# Shaping a minibinder for a phage DUF2493 protein

The target was a DUF2493 domain-containing protein from an unclassified Caudoviricetes phage, possibly a single domain of it.

Target sequence: MVKVKKAKYKRIIVAGGRDFGNYKLACKEIRKFAKELGIPLDELEVACGMAPGADNMGWNFGREFLDNRVKEMPADWENLDVENCVVGYRKGGEPYNKLAGMNRNRDMADTKRVVGVLCFWDGKSTGTQNMMKLAVDRRKTMKLKVVYYDKRQKKCGAPCTGKPSKTIFGKRK

Starting binder, 76 residues: MKPEKVEFIISSKESFEEVKEKAKKELKKKIKLSDEEFKELLEILKPLYEIAKKGNWTMTVKYDKEDLLSIFLYPN

Folding the sequences together gives this model.
């Protein structure tokens, strides 16, 4: 290959609470948001963190329905050599960056081709509010949709696997 | 049932008092809410309104008491 192909996909960030567990609802809302933005699914890409809950729902959706078009954006909790750092300590004394989740959200919002942010929010999560504020700050280029959920939606859909799986994709068939 | 779904639009140019009155009016037409349930809804709406107002966005609120509340923000 002489020439590197550039991706032409439009990106939606999927974010939200760690306890959001309704994959069927997540899939429905991702499809609705893409339609509201005028994006056919074969031109859609998802970006998400790698936490449990809403991140996992977006990750699984991209693996199952978008031909593995997922931009994985894990937070780098153990990296203290960054500009935005507030050191915390785990029970065992291990240091971590308290701001890693917020840094990751900013980096994710600043990736190429983001046109929307879809948040699943329990009404309380400050990490999810941070993602909302990042979207609002970038309003010229992206739209924000927030889907509130209560305890009824905490029941698990697809499990959080941490890594993409061909089994999820083949299981659809 | 179908009558339990409500959709209305909030402009970031409206005051939160105007938003509360609009929400009260639109929800009570179609959904029976207790005063406590309405208060809880406002606790969710207020932080979203402040985010939308900072961004100068309009906000489409969709409420289904049995399922979920969704808020869709568009640039003005």
């Amino acid at each position: 290959m002489v020439k590197v192909k550039k991706a032409k996909y439009k990106r939606i960030i999927v974010a939200g609470g760690r306890d959001f567990g309704n994959y069927k609802l997540a899939c429905k809302e991702i499809r609705k948001f893409a339609k509201e933005l005028g994006i056919p699914l074969d031109e859609l890409e998802v970006a998400c963190g790698m936490a449990p809950g809403a991140d996992n729902m977006g990750w699984n959706f991209g693996r199952e329905f978008l031909d593995n078009r997922v931009k994985e954006m894990p937070a780098d909790w153990e990296n203290l050599d960054v500009e935005n750092c507030v050191v915390g300590y785990r029970k065992g004394g291990e240091p971590y960056n308290k701001l890693a989740g917020m840094n990751r959200n900013r980096d994710m919002a600043d990736t190429k081709r983001v046109v929307g942010v879809l948040c699943f929010w329990d009404g309380k999560s400050t990490g999810t509010q941070n993602m909302m504020k990042l979207a609002v700050d970038r309003r010229k280029t992206m739209k924000l949709k927030v889907v509130y959920y209560d305890k009824r939606q905490k029941k698990c859909g697809a499990p959080c696997t941490g890594k993409p799986s061909k089994t999820i994709f083949g299981k659809r068939k | 049932m179908k009558p339990e779904k409500v959709e209305f639009i909030i402009s970031s140019k409206e005051s939160f008092e105007e938003v509360k009155e609009k929400a009260k009016k639109e929800l009570k037409k179609k959904i029976k809410l207790s005063d406590e349930e309405f208060k809880e809804l406002l606790e969710i709406l207020k932080p979203l309104y402040e985010i939308a107002k900072k961004g100068n966005w309009t906000m489409t609120v969709k409420y289904d008491k049995e399922d979920l509340l969704s808020i869709f923000l568009y640039p003005n």

The site centred on a target strand running from Lys143 to Tyr148, with Trp121, Met132 and Arg139 to one side and a helix bearing Lys28, Phe33 and Glu36 to the other. The binder met it with its second helix and third strand.

All structures and binding outcomes here were computed, not measured. Each trial mutated the binder and was compared with the reference, the best design up to that point.

## 1. Leu69→Arg and Leu73→Phe

With these mutations, predicted affinity was neither raised nor lowered. Both binder leucines had made backbone hydrogen bonds to the target strand, and both bonds disappeared. Arg69 sat near the target's like-charged Arg152, while Phe73 touched its Leu144 and Val146. That extra packing may have offset the losses.

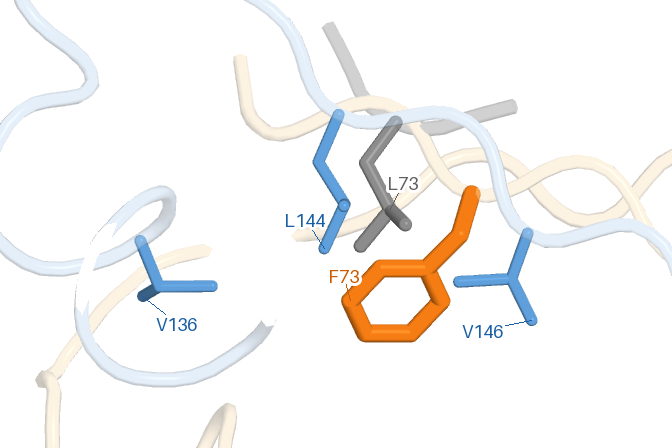
Leu73→Phe beside Val136, Leu144 and Val146, with the old side chain gray, the new one orange and target residues blue. Only one of the repeated predictions is pictured each time, with dashes for its possible hydrogen bonds; the description keeps to bonds found in a majority of the models.

## 2. Lys25→Glu and Trp57→Leu

Predicted binding strength for this variant was far higher, making it the new reference. Binder position 25, in the first helix, had no steady target contact either way. In the loop, Leu57 lay against the target's Val136 and Arg139, as tryptophan had. A smaller hydrophobic group may fit better there, though the contacts did not explain the gain.

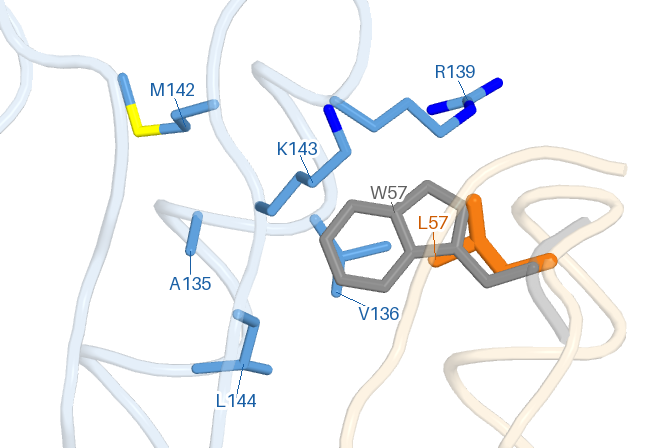
Trp57→Leu near the target's Val136, Arg139 and Met142.

## 3. Pro47→Thr and Pro75→Lys

The binder was now predicted to bind more readily, and both mutations were kept. Thr47 retained proline's contact with the target's Trp121, and binder Leu41 reached the target's Tyr148. Removing a proline may have relaxed the second helix. Lys75, in the tail, brought positive charge near the target's Arg139, hardly an obvious benefit.

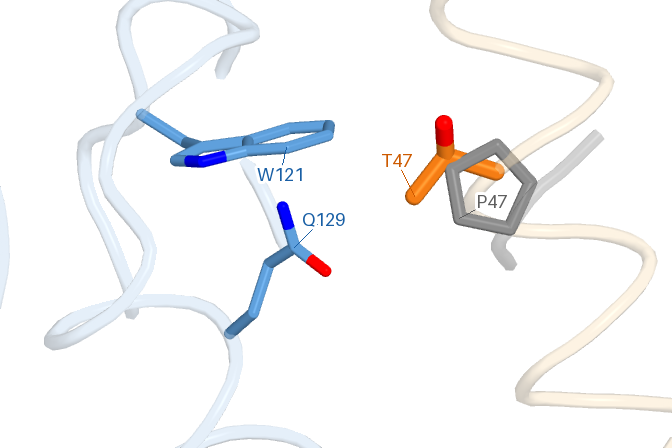
Pro47→Thr beside the target's Trp121 and Gln129.

## 4. Thr47→Glu and Phe72→Tyr

Here, computed affinity fell sharply. Glu47 stayed against the target's Trp121 and added a hydrogen bond to Gln129. On the binder strand, Tyr72 hydrogen-bonded to the target's Glu36 and Lys145 but gave up packing with Phe33 and Lys143. The new bonds perhaps failed to repay the cost of pulling polar groups out of water.

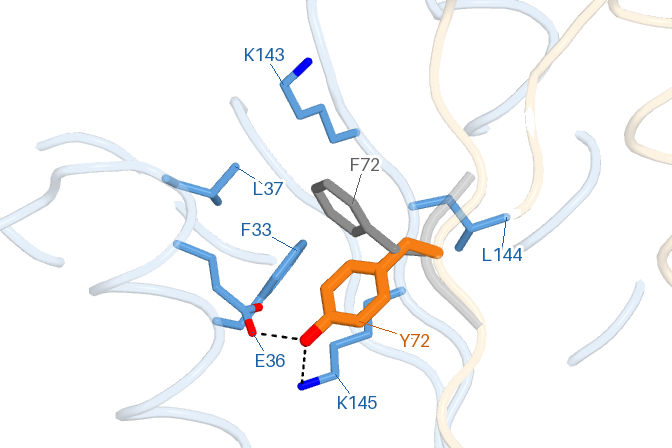
Phe72→Tyr among the target's Phe33, Glu36, Lys143 and Lys145.

## 5. Ile44→Val and Leu48→Lys

Modelled binding seemed far weaker, and the binder could not be placed reliably. Ile44 and Leu48, on its second helix, had together covered the target's Trp121, Met132, Val146 and Tyr148. Burying lysine's charge in that hydrophobic patch was the likelier problem, although the shorter valine could have contributed.

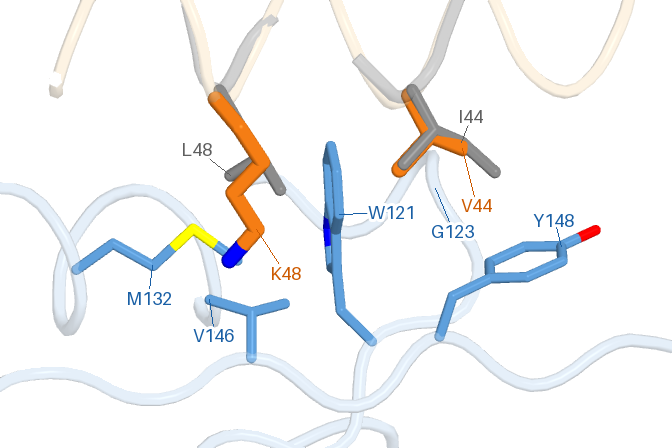
Leu48→Lys and Ile44→Val laid onto the earlier pose, near the target's Trp121, Met132, Val146 and Tyr148.

## 6. Leu69→Asn and Leu73→Glu

This pair left the binder predicted to bind less readily. Asn69 touched the target's Val147 instead of Tyr148. Glu73 traded the target's Leu144 for a salt bridge with Lys145, close to the like-charged Glu36. Both backbone bonds vanished, as in trial 1, but this time without a large hydrophobic group that might compensate.

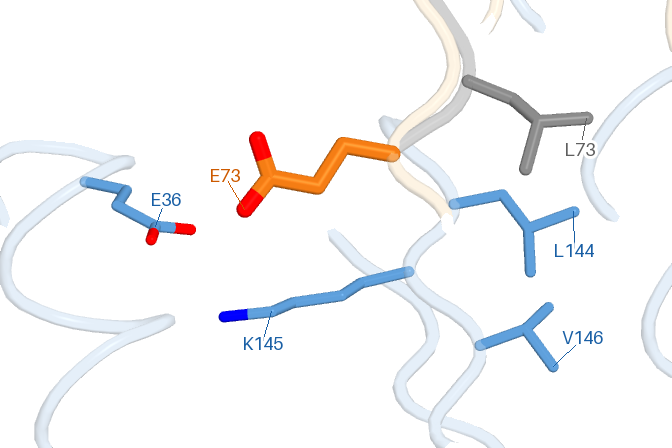
Leu73→Glu beside the target's Glu36, Leu144 and Lys145.

## 7. Leu33→Val and Phe72→Leu

Expected affinity held level, so the reference stayed. Binder loop position 33 had no lasting target contact before or after. Leu72 kept the target's Phe33 and Lys145 while releasing Lys143, which binder Tyr74 picked up. An aromatic ring appeared dispensable at 72.

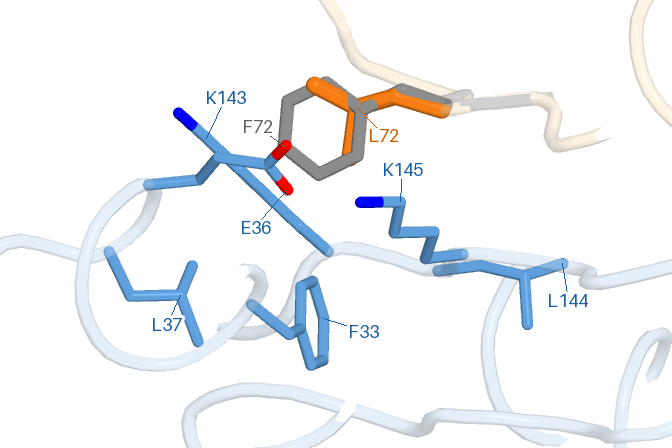
Phe72→Leu near the target's Phe33, Lys143 and Lys145.

## 8. Ile44→Phe and Gly55→Asp

Predicted binding strength dropped far below the reference. Phe44 added the target's Gly123 and Val146 to isoleucine's partners. At the helix end, Asp55 replaced glycine's backbone bond to the target's Arg139 with a salt bridge, but approached its Asp137. Binder Ile51 lost the target's Met132, suggesting that added bulk displaced the helix.

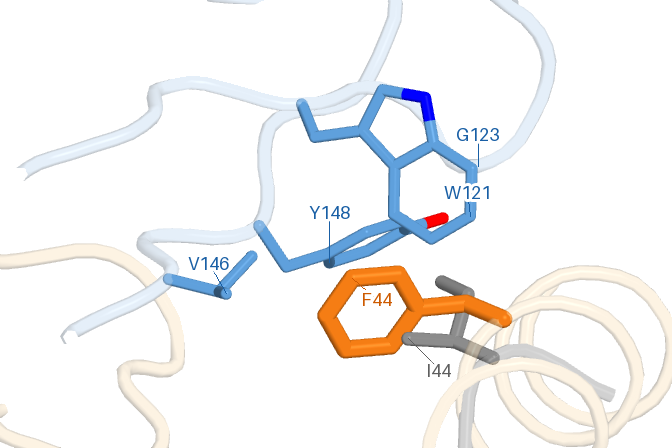
Ile44→Phe among the target's Trp121, Gly123, Val146 and Tyr148.

## 9. Ser70→Asn and Phe72→Trp

The model had this binder attaching less readily. On the binder strand, Asn70 touched the target's Lys145 where serine had touched Val147. Trp72 kept all of phenylalanine's partners and added the target's Glu36. Crowding is possible, but the contacts gave no clear cause.

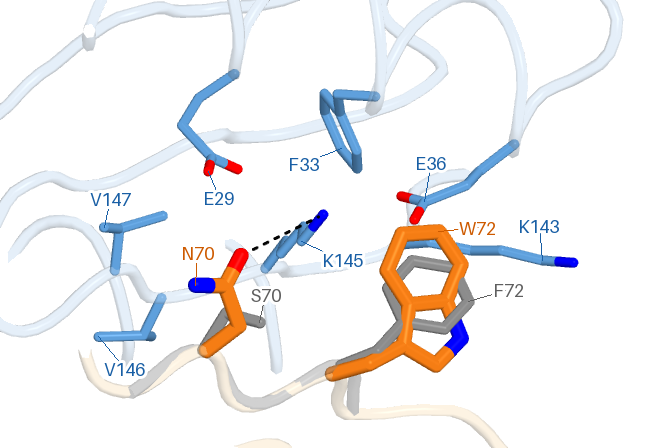
Phe72→Trp and Ser70→Asn near the target's Phe33, Glu36, Lys145 and Val147.

## 10. Leu57→Tyr and Leu68→Gly

Together, these lowered predicted affinity greatly. Tyr57 held the target's Arg139 but lost Val136. Gly68 gave up leucine's contact with the target's Tyr149, and its flexibility may have loosened the binder strand. The result fitted trial 2's hint against aromatic rings at 57, though glycine could account for it too.

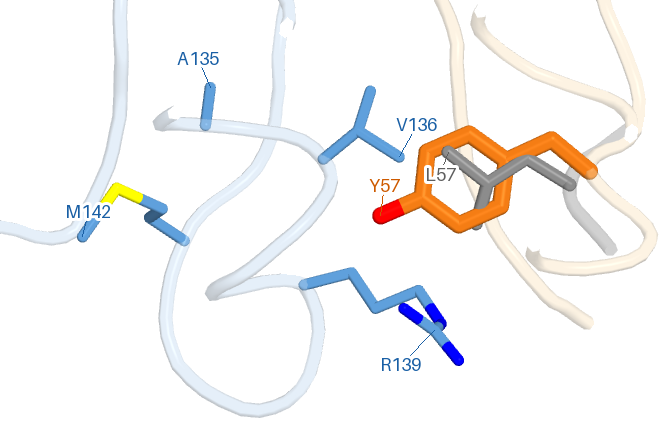
Leu57→Tyr beside the target's Val136 and Arg139.

## 11. Leu48→Phe and Leu68→Met

Computed binding for this variant was much weaker. Phe48 kept the target's Trp121 and Val146 but lost Met132, and binder Ile44 slipped off Trp121. Met68 moved from the target's Tyr149 to Leu25 and Gln153. Hydrophobicity alone seemed insufficient, so leucine's shape may matter at one or both positions.

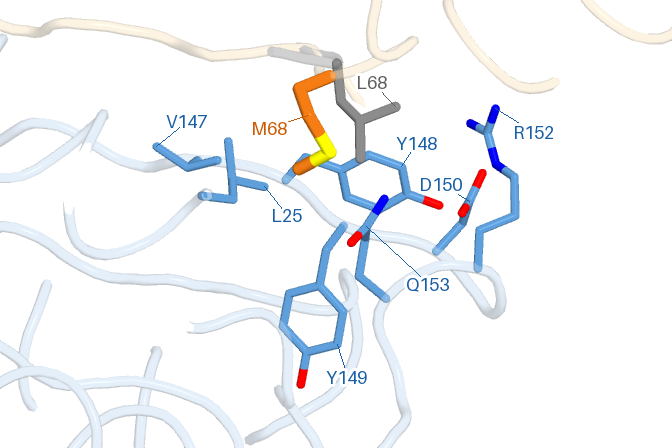
Leu68→Met near the target's Leu25, Tyr149 and Gln153.

## 12. Leu68→Trp and Phe72→Tyr

The binder was predicted to bind far less readily. Trp68 left the target's Tyr149 for Tyr148 and Arg152. Tyr72 again exchanged Phe33 packing for hydrogen bonds to the target's Glu36 and Lys145. Its presence in two steep declines made tyrosine suspect, though it was never tried alone.

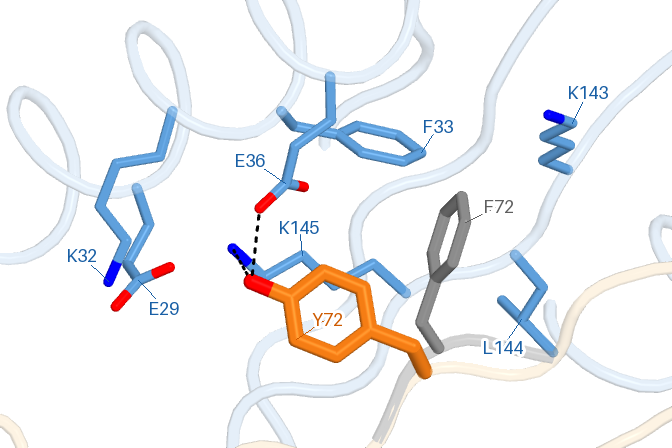
Phe72→Tyr beside the target's Phe33, Glu36 and Lys145.

## 13. Lys62→Arg and Asp67→Asn

Modelled affinity was essentially unchanged. Position 62, on the binder's second strand, only grazed the target's Glu36 either way. Asn67 gave up salt bridges to the target's Lys28 and Lys32, but escaped the like-charged Glu29 and gained a backbone bond to Arg152. These effects may have cancelled.

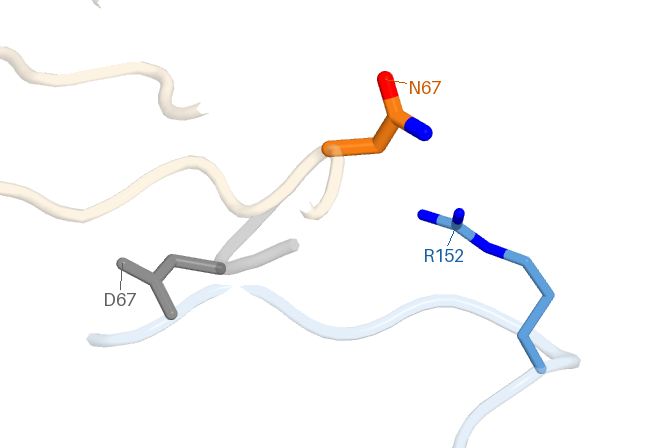
Asp67→Asn near the target's Arg152, with the old binder laid onto the new pose.

## 14. Gly55→Asn and Leu68→Tyr

Binding strength was predicted to be lower. Asn55 touched the target's Val136 and hydrogen-bonded to Arg139, while Tyr68 left Tyr149 and bonded to Lys28 and Glu29. As in trial 8, binder Ile51 lost the target's Met132, here along with Lys133. A side chain at 55 may push the helix out of position.

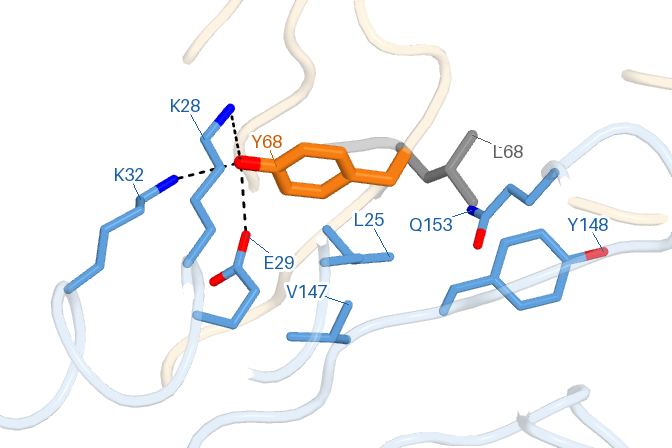
Leu68→Tyr among the target's Leu25, Lys28, Glu29 and Gln153.

## 15. Ile44→Met and Phe72→Leu

This binder was expected to bind more readily and became the reference. Flexible Met44 kept the target's Trp121 and Tyr148 and reached Gly123, while binder Thr47 gained the target's Gln129. Leu72 touched only the target's Lys145. Since Leu72 had brought no gain in trial 7, methionine may have helped, but neither mutation was isolated.

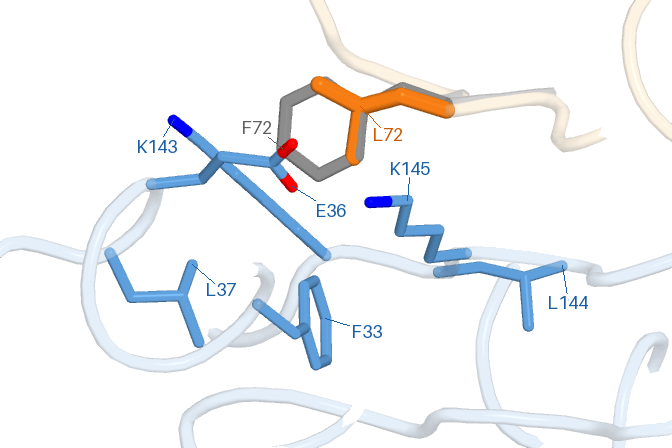
Phe72→Leu near the target's Phe33, Glu36 and Lys145.

## 16. Asp67→Tyr and Leu73→Ser

Predicted affinity declined steeply. Tyr67 lay against the target's Leu25 and Val147 and hydrogen-bonded to Glu29, but aspartate's salt bridges were gone. Ser73 preserved the backbone bond to the target's Leu144 without packing against it. Because trial 13 had tolerated losing those bridges, tyrosine's bulk or the missing leucine seemed likelier causes.

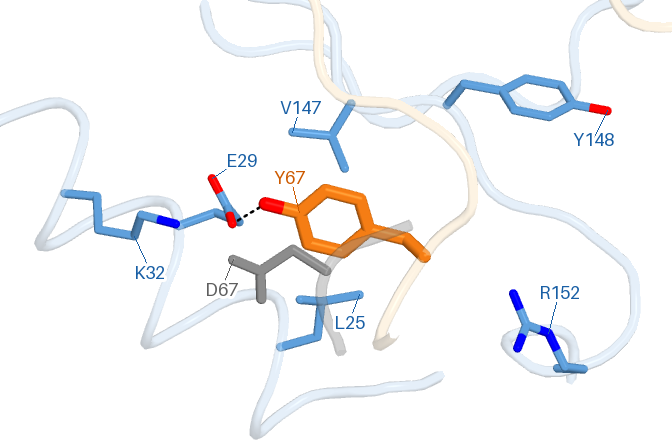
Asp67→Tyr near the target's Leu25, Glu29 and Lys32, with the old binder laid onto the new pose.

## 17. Glu37→Gln and Met44→Ile

Computed binding strength stayed level, and the reference stood. Binder helix position 37 made no steady target contact in either form. Ile44 touched the same target residues as methionine: Trp121, Gly123 and Tyr148. Either side chain apparently suited this spot, weakening the case that methionine alone drove trial 15.

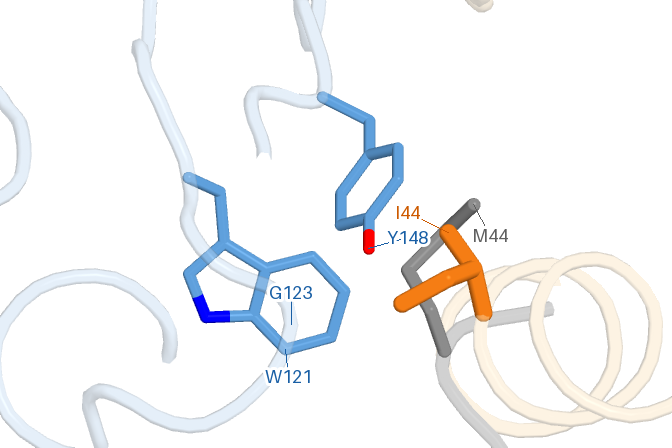
Met44→Ile beside the target's Trp121, Gly123 and Tyr148.

## The final design and the target's preferences

The best design came from trial 15 and carried Lys25→Glu, Ile44→Met, Pro47→Thr, Trp57→Leu, Phe72→Leu and Pro75→Lys. It was predicted to bind far more strongly than the starting binder, with a confidently modelled interface.

Final sequence: MKPEKVEFIISSKESFEEVKEKAKEELKKKIKLSDEEFKELLEMLKTLYEIAKKGNLTMTVKYDKEDLLSILLYKN

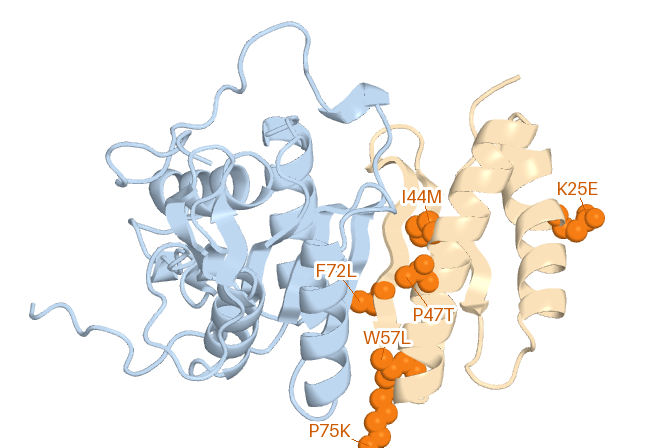
The final complex, with the target pale blue, the binder pale orange and side chains that differ from the start as orange spheres.

Mutations came in pairs, so preferences at single positions remain inferences. On the binder helix, the predictions favored aliphatic side chains over the target's Trp121, Met132 and Val136: Met or Ile at 44, Leu at 48 and Ile at 51, which was never varied. They also favored Thr at 47, and Gly55 and Leu57 beside the target's Arg139.

On the binder strand, they favored backbone pairing of positions 69, 71 and 73 with the target's Tyr148, Val146 and Leu144. Leu at 68, Leu or Phe at 72 and a hydrophobic residue at 73 suited this stretch, with Asp or Asn at 67.

The predictions argued against charge at 48, a side chain at 55, polar residues at 73, replacing Leu68, and Tyr or Trp at 72. Aromatic rings at 44, 48 and 57 also appeared in designs with weaker predicted binding. Overall, they favored snug, medium-sized hydrophobic side chains over extra bulk or additional polar bonds.